# How a Nanobody Meets a PIN Domain, Change by Change

## How the starting design sits

What is the target? It is a PIN domain-containing protein from Gammaproteobacteria; PIN domains are often enzymes that cut RNA.

Target sequence: MIHFDTNALIALPHWARAGHPLVKRVVQGEAAAVCAAVWYEYLLGPLADGESELAHAFLSGRVEPMLEEDAVLGAELFNAAGRRRTLRTDALIAAAAIRAGADFVTLNVTDFQPFVVHGLRLVPASLA

What binds it? A nanobody, a single antibody domain that makes contact mostly through three loops, CDR1, CDR2 and CDR3. Residues are numbered straight along each chain, not by an antibody scheme.

Starting binder sequence: QVQLQESGGGLVQAGGSLRLSCAASGSISKDLGMGWYRQAPGKQREFVAISLEDGAIYAGSVKGRFTISRDNAKNTVYLQMNSLEPEDTAVYYCNVLVDGRDYWGQGTQVTVSA

Structure prediction before any mutation:
């Protein structure tokens, strides 16, 4: 299972055309998803024509609902990371990824690094 | 430098089929995605399908009706379009990304009459 952050979804059209290793994993059958908070941020746009259709097809429509337990863990993550206002949404996104047991893909590793000690599995987004 | 040439467009009745071809000049790595986009009159370009080495991604509106395939020996990508609907009427463009740069064909017109 792979969960994507908003900035990774924004990069997806380029990754797909470039043959990115994570795109190949998903096309070969690995499940890919986002939580609803990520999908919301993504749709705020602006988006180029066809971007949201490609992203939705890539995910096979897996936009996961936010649950009460995500709010509980997200608050714990936020508080443990020093209560920085810029991490409010990131903590909730991280909580959903931890609940899913997913590899988590983001271009903003620095903001998610504090959550690794609490079970977040970060995967590099670089083309290798 | 990459040049893309689409062919196979035309006029077809609803429910019919067409096969589009896109030939690329030079050698294109099989790891690179080659794909199809389309643009209907008065609308912005939209995603249709991308072929990768071991699979494909399809827009929801065409999944199950369209099939993308690739012949690496010919540097050609194909789009088999079945069960065509009037809403599929558009100019269809081939695309590839090489060295960080997008290359687009000139497009081929597909017209689906009711």
């Amino acid at each position: 299972m792979i969960h994507f952050d908003t900035n990774a979804l924004i990069a997806l059209p380029h990754w797909a055309r470039a043959g990115h290793p994570l795109v190949k994993r998903v096309v070969q059958g690995e499940a890919a998803a986002v939580c609803a908070a990520v999908w919301y941020e993504y749709l705020l746009g602006p988006l180029a024509d066809g971007e949201s259709e490609l992203a939705h097809a890539f995910l096979s429509g897996r936009v996961e609902p936010m649950l009460e337990e995500d709010a509980v863990l997200g608050a714990e993550l936020f508080n443990a990371a020093g209560r920085r206002r810029t991490l409010r949404t990131d903590a909730l996104i991280a909580a959903a990824a931890i609940r899913a047991g997913a590899d988590f893909v983001t271009l903003n590793v620095t903001d998610f690094q504090p959550f690794v000690v609490h079970g977040l599995r970060l995967v590099p987004a670089s083309l290798a | 430098q990459v040049q893309l040439q689409e062919s196979g467009g035309g006029l077809v009745q609803a429910g019919g089929s067409l096969r589009l071809s896109c030939a690329a000049s030079g050698s294109i790595s099989k790891d690179l995605g080659m794909g199809w986009y389309r643009q209907a009159p008065g609308k912005q370009r939209e995603f249709v399908a991308i072929s990768l080495e071991d699979g494909a991604i399809y827009a929801g509106s065409v999944k199950g009706r369209f099939t993308i395939s690739r012949d690496n020996a010919k540097n050609t990508v194909y789009l088999q379009m079945n069960s065509l609907e009037p809403e599929d009427t558009a100019v269809y463009y081939c695309n590839v990304l090489v060295d960080g740069r997008d290359y687009w064909g000139q497009g081929t017109q597909v017209t689906v009459s009711a």

How far can the answers be trusted? Structures and outcomes here are all computed, not measured, so experiments could tell a different story.

Where does the binder sit? Binder Leu32 in CDR1 packs on target Ala18, while the backbone of Gly33 hydrogen-bonds to the backbone of target Arg17. In CDR2, Leu52 rests on target Ala16, Glu53 forms a salt bridge with target Lys24, and Ile57 packs on target Val27, Ala57 and Phe58. In CDR3, Leu97 lies against target His14 and Arg17, and Asp102 pairs with Arg17. Framework Phe47 covers target Gly50, Glu53 and Leu54. This design is the first template, the one each variant is compared with until a better one replaces it.

## The first loop and the edge of the second

Binder Lys30 has no steady partner, Asp31 lightly touches target Ala18, Gly19 and Lys24, and Leu32 packs on Ala18. Which direction does predicted binding move with K30S/D31L/L32Q?

Nowhere; it stays flat, and the template is kept. Gln32 still packs on Ala18, while Ser30 and Leu31 find no steady contact. The main contact survives the exchange, which probably explains the small effect.

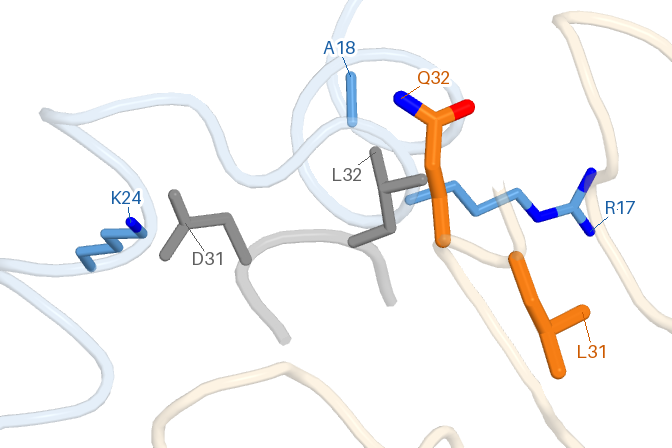
Close-up of L32Q and D31L near target Arg17, Ala18 and Lys24, with old side chains gray, new ones orange and target residues blue. Dashes in these pictures mark polar contacts in a single prediction; the text follows the consensus of the predictions, so the two can differ.

Binder Ala59, at the end of CDR2, only grazes target Ala57. Does the A59V variant bind the target less well than the template, by prediction?

No, just as well, so the template again stays. Val59 grazes Ala57 as before. Elsewhere the backbone of Asp31 gains a hydrogen bond to the backbone of target Gly19, and Ile50 now packs on Ala16. The substitution adds little bulk, so a small effect is unsurprising.

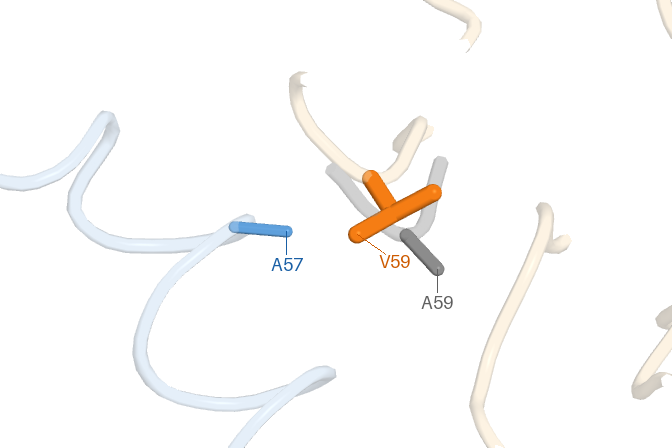
Close-up of A59V beside target Ala57.

Next to it, binder Tyr58 also makes only a light contact with target Ala57. Categorise Y58I: affinity-enhancing, affinity-reducing or affinity-neutral?

Affinity-enhancing, by prediction, and plainly so; Ile58 joins the template. Yet the new side chain touches Ala57 as lightly as the old one did. The contacts do not explain the gain.

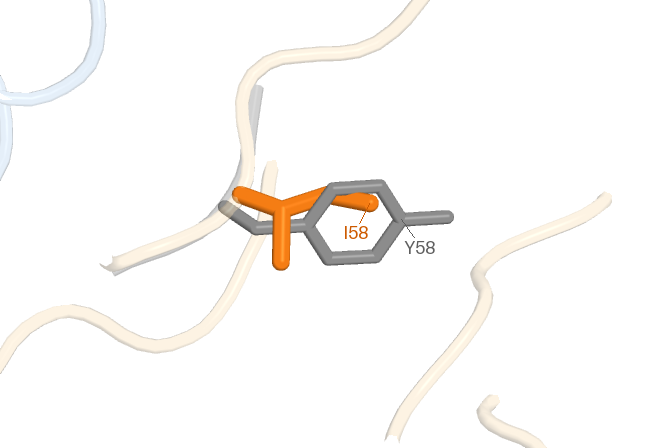
Close-up of Y58I, with no target residue near enough to be drawn.

## The middle of the second loop

In this template, binder Leu52 packs on target Val27, Ala56 brushes the same residue, and Gly33 keeps its backbone hydrogen bond to Arg17. Describe the change in predicted affinity resulting from G33L/L52R/A56G.

Predicted affinity falls, by a large margin, and the template stands. The model offers no dependable placement for the variant, so no new contacts can be read. One plausible problem is the positive charge of Arg52 in a region where the target already presents Lys24 and Arg17, but the three substitutions are not separated.

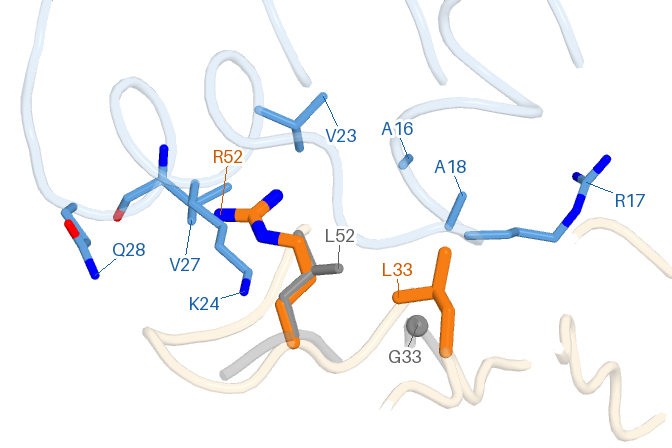
Close-up of L52R and G33L, laid onto the earlier design's pose, near target Ala16, Arg17, Lys24 and Val27.

Binder Leu52 packs on target Val27, with Glu53 and Ile57 making contacts nearby. Which direction does predicted binding move with L52W?

Downward, plainly, and Leu52 is retained. Trp52 itself gains contacts: it packs on target Ala16, Val23, Lys24 and Val27, and its side chain hydrogen-bonds to the backbone of Ala16. But Glu53 loses its salt bridge with Lys24, and Ile57 loses its packing on Val27. The bulky ring probably gains its contacts at its neighbours' expense.

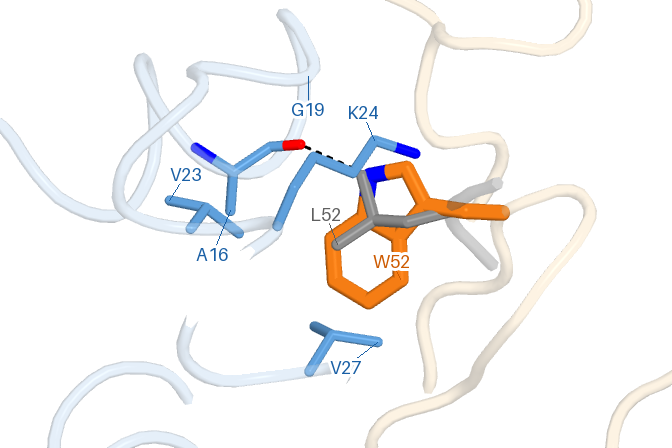
Close-up of L52W near target Ala16, Val23, Lys24 and Val27.

## The first and third loops around Arg17

In the template, binder Asp31 forms a salt bridge with target Lys24, Leu32 packs on Ala18, and Leu97 packs on His14, Arg17 and Ala18. Does the D31L/L32Q/L97Y variant bind the target less well than the template, by prediction?

No, it binds better, by a plain margin, and all three substitutions are carried forward. Leu31 has no steady contact, so the bridge to Lys24 is gone. The side chain of Gln32 now hydrogen-bonds to the backbone of Ala18 while still packing there. Tyr97 covers the same three residues as Leu97, and Asp102 adds packing on Arg17. The new polar contact may help, though this variant alone cannot say which substitution matters.

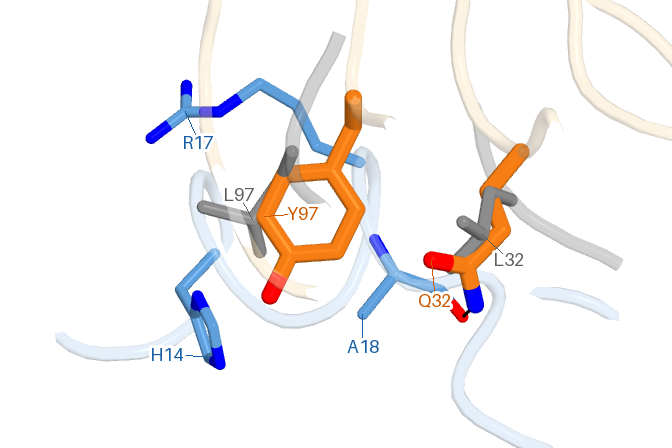
Close-up of L97Y and L32Q near target His14, Arg17 and Ala18.

## The second loop against the helices

Binder Ile57 packs on target Val27, Ala57 and Phe58, while Ala56 and Ile58 make only light contacts, with Val27 and Ala57 respectively. Categorise A56I/I57R/I58V: affinity-enhancing, affinity-reducing or affinity-neutral?

Affinity-reducing, by prediction, and heavily so; the template is unchanged. The variant has no pose firm enough to describe its contacts. Arg57 would set a charge against a largely nonpolar patch, a likely source of trouble, but the substitutions arrive together and the blame cannot be assigned.

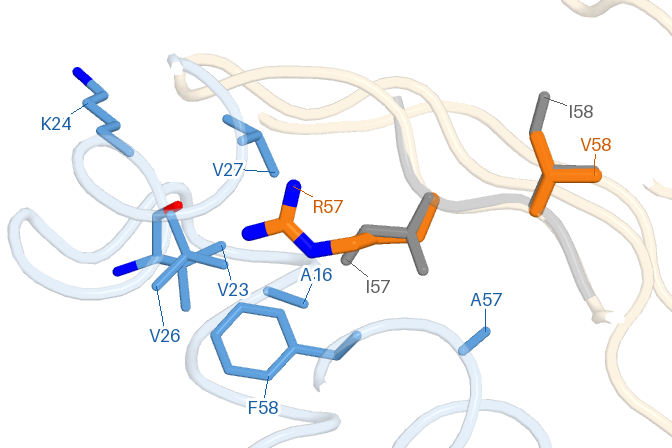
Close-up of I57R and I58V, laid onto the earlier design's pose, near target Val27, Ala57 and Phe58.

Binder Ile50, at the start of CDR2, packs on target Arg17. Describe the change in predicted affinity resulting from I50Q.

Predicted affinity falls, plainly, and Ile50 remains. Gln50 makes only a slight contact with Arg17, although Leu52 picks up packing on Ala16. The polar side chain probably packs less well here than the greasy one.

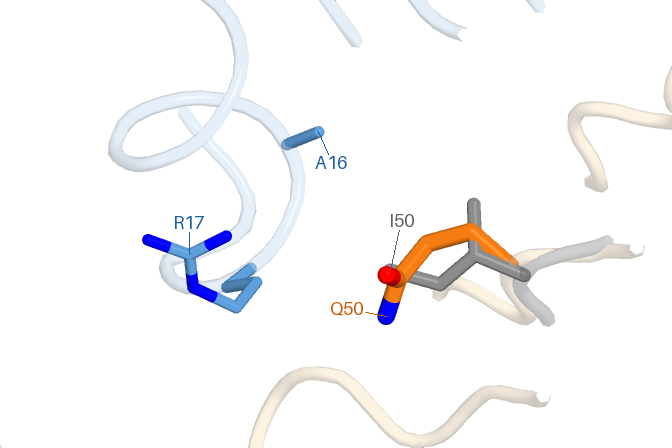
Close-up of I50Q near target Ala16 and Arg17.

## The first loop at Ala16 to Ala18

Binder Gln32 packs on target Ala18, and its side chain hydrogen-bonds to that residue's backbone. Which direction does predicted binding move with Q32L?

Downward, plainly, so Gln32 stays. Leu32 shifts its packing to Arg17. Gly33 loses its backbone hydrogen bond to Arg17, Ile50 its packing on Arg17, and Tyr97 its contact with His14, while Leu52 gains Ala16. Leucine's side chain cannot form a hydrogen bond, which probably accounts for part of the loss. Because this is a single substitution, it shows that glutamine is favored over leucine in this template.

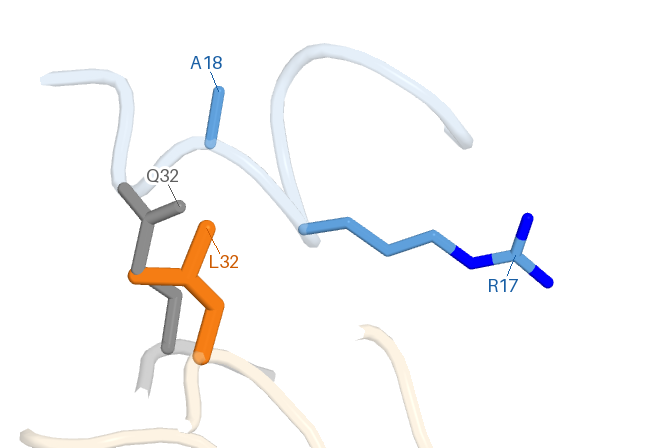
Close-up of Q32L near target Arg17 and Ala18.

Binder Gly33 has no side chain to offer and meets target Arg17 through a backbone hydrogen bond. Does the G33Y variant bind the target less well than the template, by prediction?

No, it binds better, again by a plain margin, and Tyr33 enters the template. It packs on Ala16 and Arg17. In exchange, Gln32 loses its hydrogen bond to and packing on Ala18, and Ile50 its packing on Arg17. The broad aromatic side chain probably supplies enough new surface to outweigh these losses.

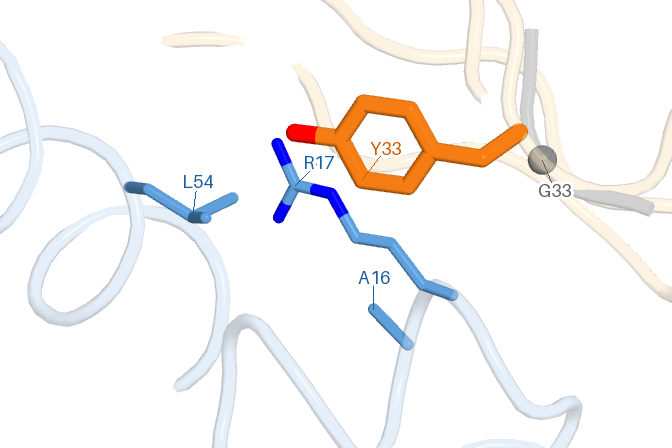
Close-up of G33Y near target Ala16, Arg17 and Leu54.

## The turn of the second loop, and Tyr97

Binder Gly55 comes only lightly into contact with target Val27. Categorise G55R: affinity-enhancing, affinity-reducing or affinity-neutral?

Affinity-reducing, by prediction, and severely; Gly55 is kept. The predicted complex is too uncertain to supply contacts for Arg55. A long side chain probably does not fit where glycine sits close to the target.

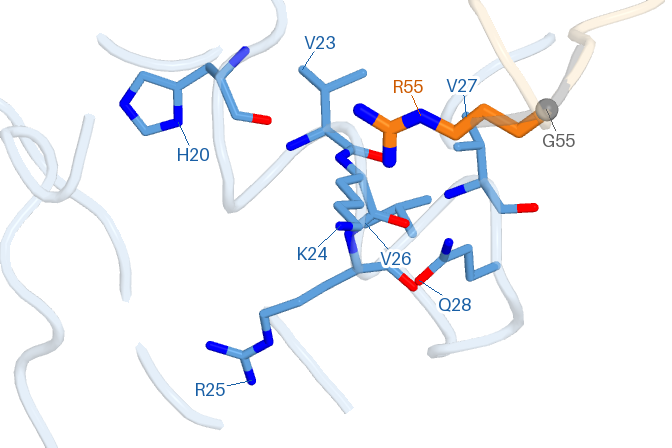
Close-up of G55R, laid onto the earlier design's pose, near target Val23, Lys24, Val27 and Gln28.

Its neighbour, binder Ala56, also touches target Val27 lightly. Describe the change in predicted affinity resulting from A56I.

Predicted affinity holds steady, and the template does not change. Ile56 keeps the same light contact, while Asp54 loses its salt bridge with target Lys24. That loss brings no visible penalty, and the contacts do not show why. Since Ile56 is tolerated here, it is a less likely culprit in the earlier A56I/I57R/I58V failure.

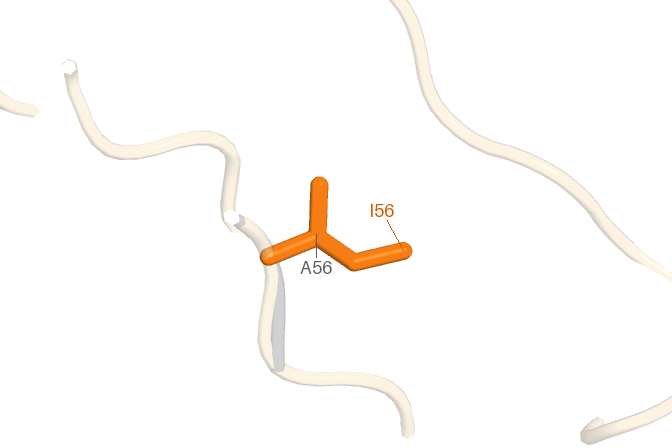
Close-up of A56I, with no target residue near enough to be drawn.

Binder Tyr97, in CDR3, packs on target Arg17. Which direction does predicted binding move with Y97S?

Downward, plainly, and Tyr97 stays. Ser97 still packs on Arg17, but it is much smaller and has no ring, so it probably covers less of the arginine.

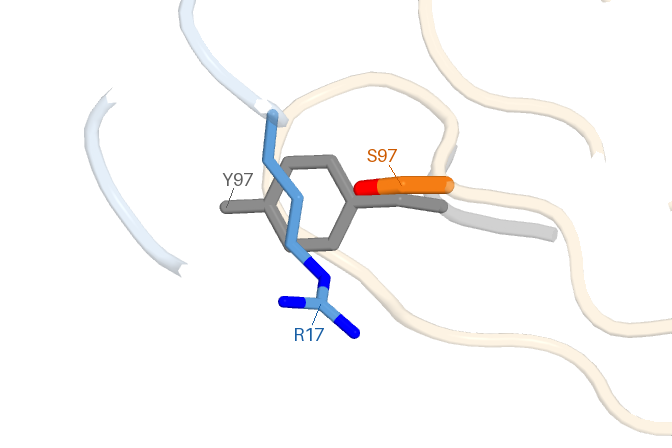
Close-up of Y97S beside target Arg17.

Back at the turn, binder Gly55 still only skims target Val27. Does the G55W variant bind the target less well than the template, by prediction?

Yes, far less well, so the glycine remains. No reliable arrangement emerges for Trp55. Tryptophan is uncharged, so charge cannot be the common reason for this result and the one with G55R; bulk is the simpler inference.

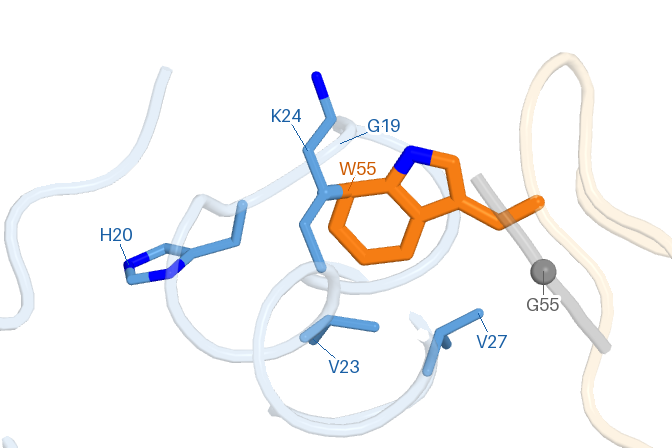
Close-up of G55W near target Gly19, Val23, Lys24 and Val27.

## Several loops at once

Binder Tyr33 packs on target Ala16 and Arg17, Asp54 packs on and forms a salt bridge with Lys24, and Asp102 forms one with Arg17. Categorise Y33L/D54L/D102G: affinity-enhancing, affinity-reducing or affinity-neutral?

Affinity-reducing, by prediction, and strongly; the template holds. The model cannot place this variant with confidence. Removing two acids that face target Lys24 and Arg17 probably hurts, but the loss of Tyr33 comes with it, and nothing here separates the three.

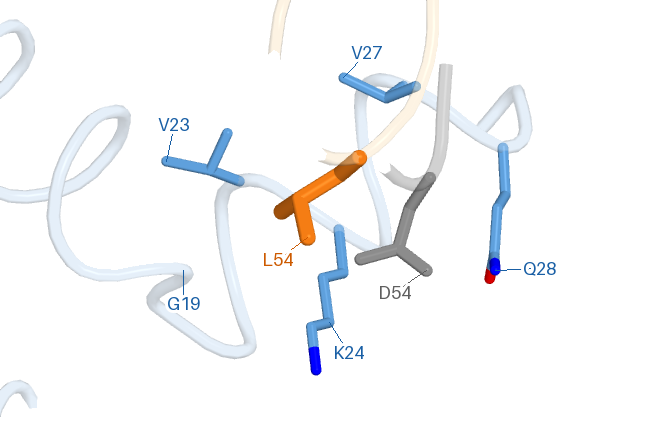
Close-up of D54L near target Val23, Lys24, Val27 and Gln28.

Binder Gln32 now packs on target Gly19, Tyr33 on Ala16 and Arg17, and Gly55 lies lightly against Val27. Describe the change in predicted affinity resulting from Q32D/Y33I/G55V.

Predicted affinity falls, once more by a large margin, and the template is retained. There is no trustworthy pose from which to read contacts. Val55 is a reasonable suspect, as another side chain larger than glycine at the turn, but its share is not isolated.

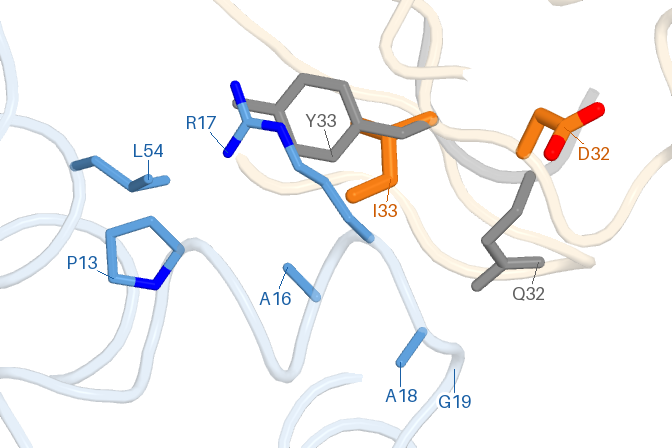
Close-up of Y33I and Q32D, laid onto the earlier design's pose, near target Ala16, Arg17, Ala18 and Gly19.

Which design is best overall? It is the template carrying D31L/L32Q/G33Y/Y58I/L97Y, predicted to bind far better than the starting design, with a confidently modelled interface.

Final binder sequence: QVQLQESGGGLVQAGGSLRLSCAASGSISKLQYMGWYRQAPGKQREFVAISLEDGAIIAGSVKGRFTISRDNAKNTVYLQMNSLEPEDTAVYYCNVYVDGRDYWGQGTQVTVSA

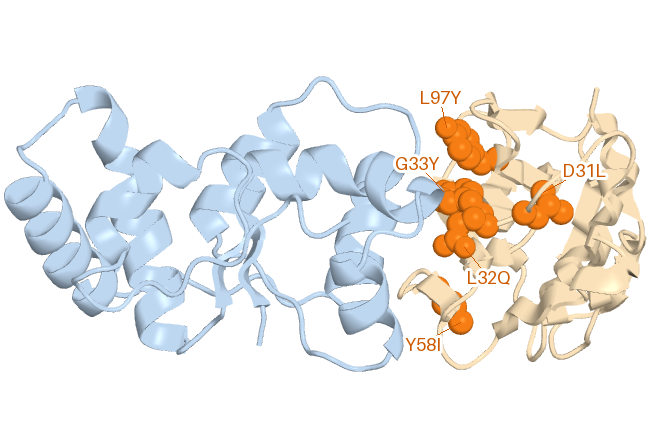
The whole final complex, target pale blue and binder pale orange, with side chains that differ from the start shown as orange spheres.

## What this target wants from a binder

Which positions carry the interface? The predictions favor aromatic side chains around target Arg17: Tyr33 improves on glycine, and Tyr97 outperforms serine. Whether Tyr97 beats leucine is unsettled, because L97Y came with other substitutions. At position 32, glutamine is favored over leucine, though that comparison predates Tyr33, and Gln32 has since moved to Gly19.

What suits the helices? Greasy, moderately sized side chains in CDR2. Ile50 is favored over glutamine and Leu52 over tryptophan. Ile57 packs on target Val27, Leu54, Ala57 and Phe58, and its replacement by arginine failed only in company. Ile58 is favored over tyrosine for reasons the contacts leave open.

Where does charge belong? Binder Asp54 and Asp102 suit target Lys24 and Arg17, but neither was tested alone, and Asp54's bridge disappears in the A56I variant at no predicted cost.

What should be avoided? Above all, bulk at Gly55: arginine and tryptophan each do great predicted harm there. Positive charge at positions 52 and 57 also looks risky, though both cases are confounded. Positions 56 and 59 tolerate a somewhat larger greasy residue without benefit.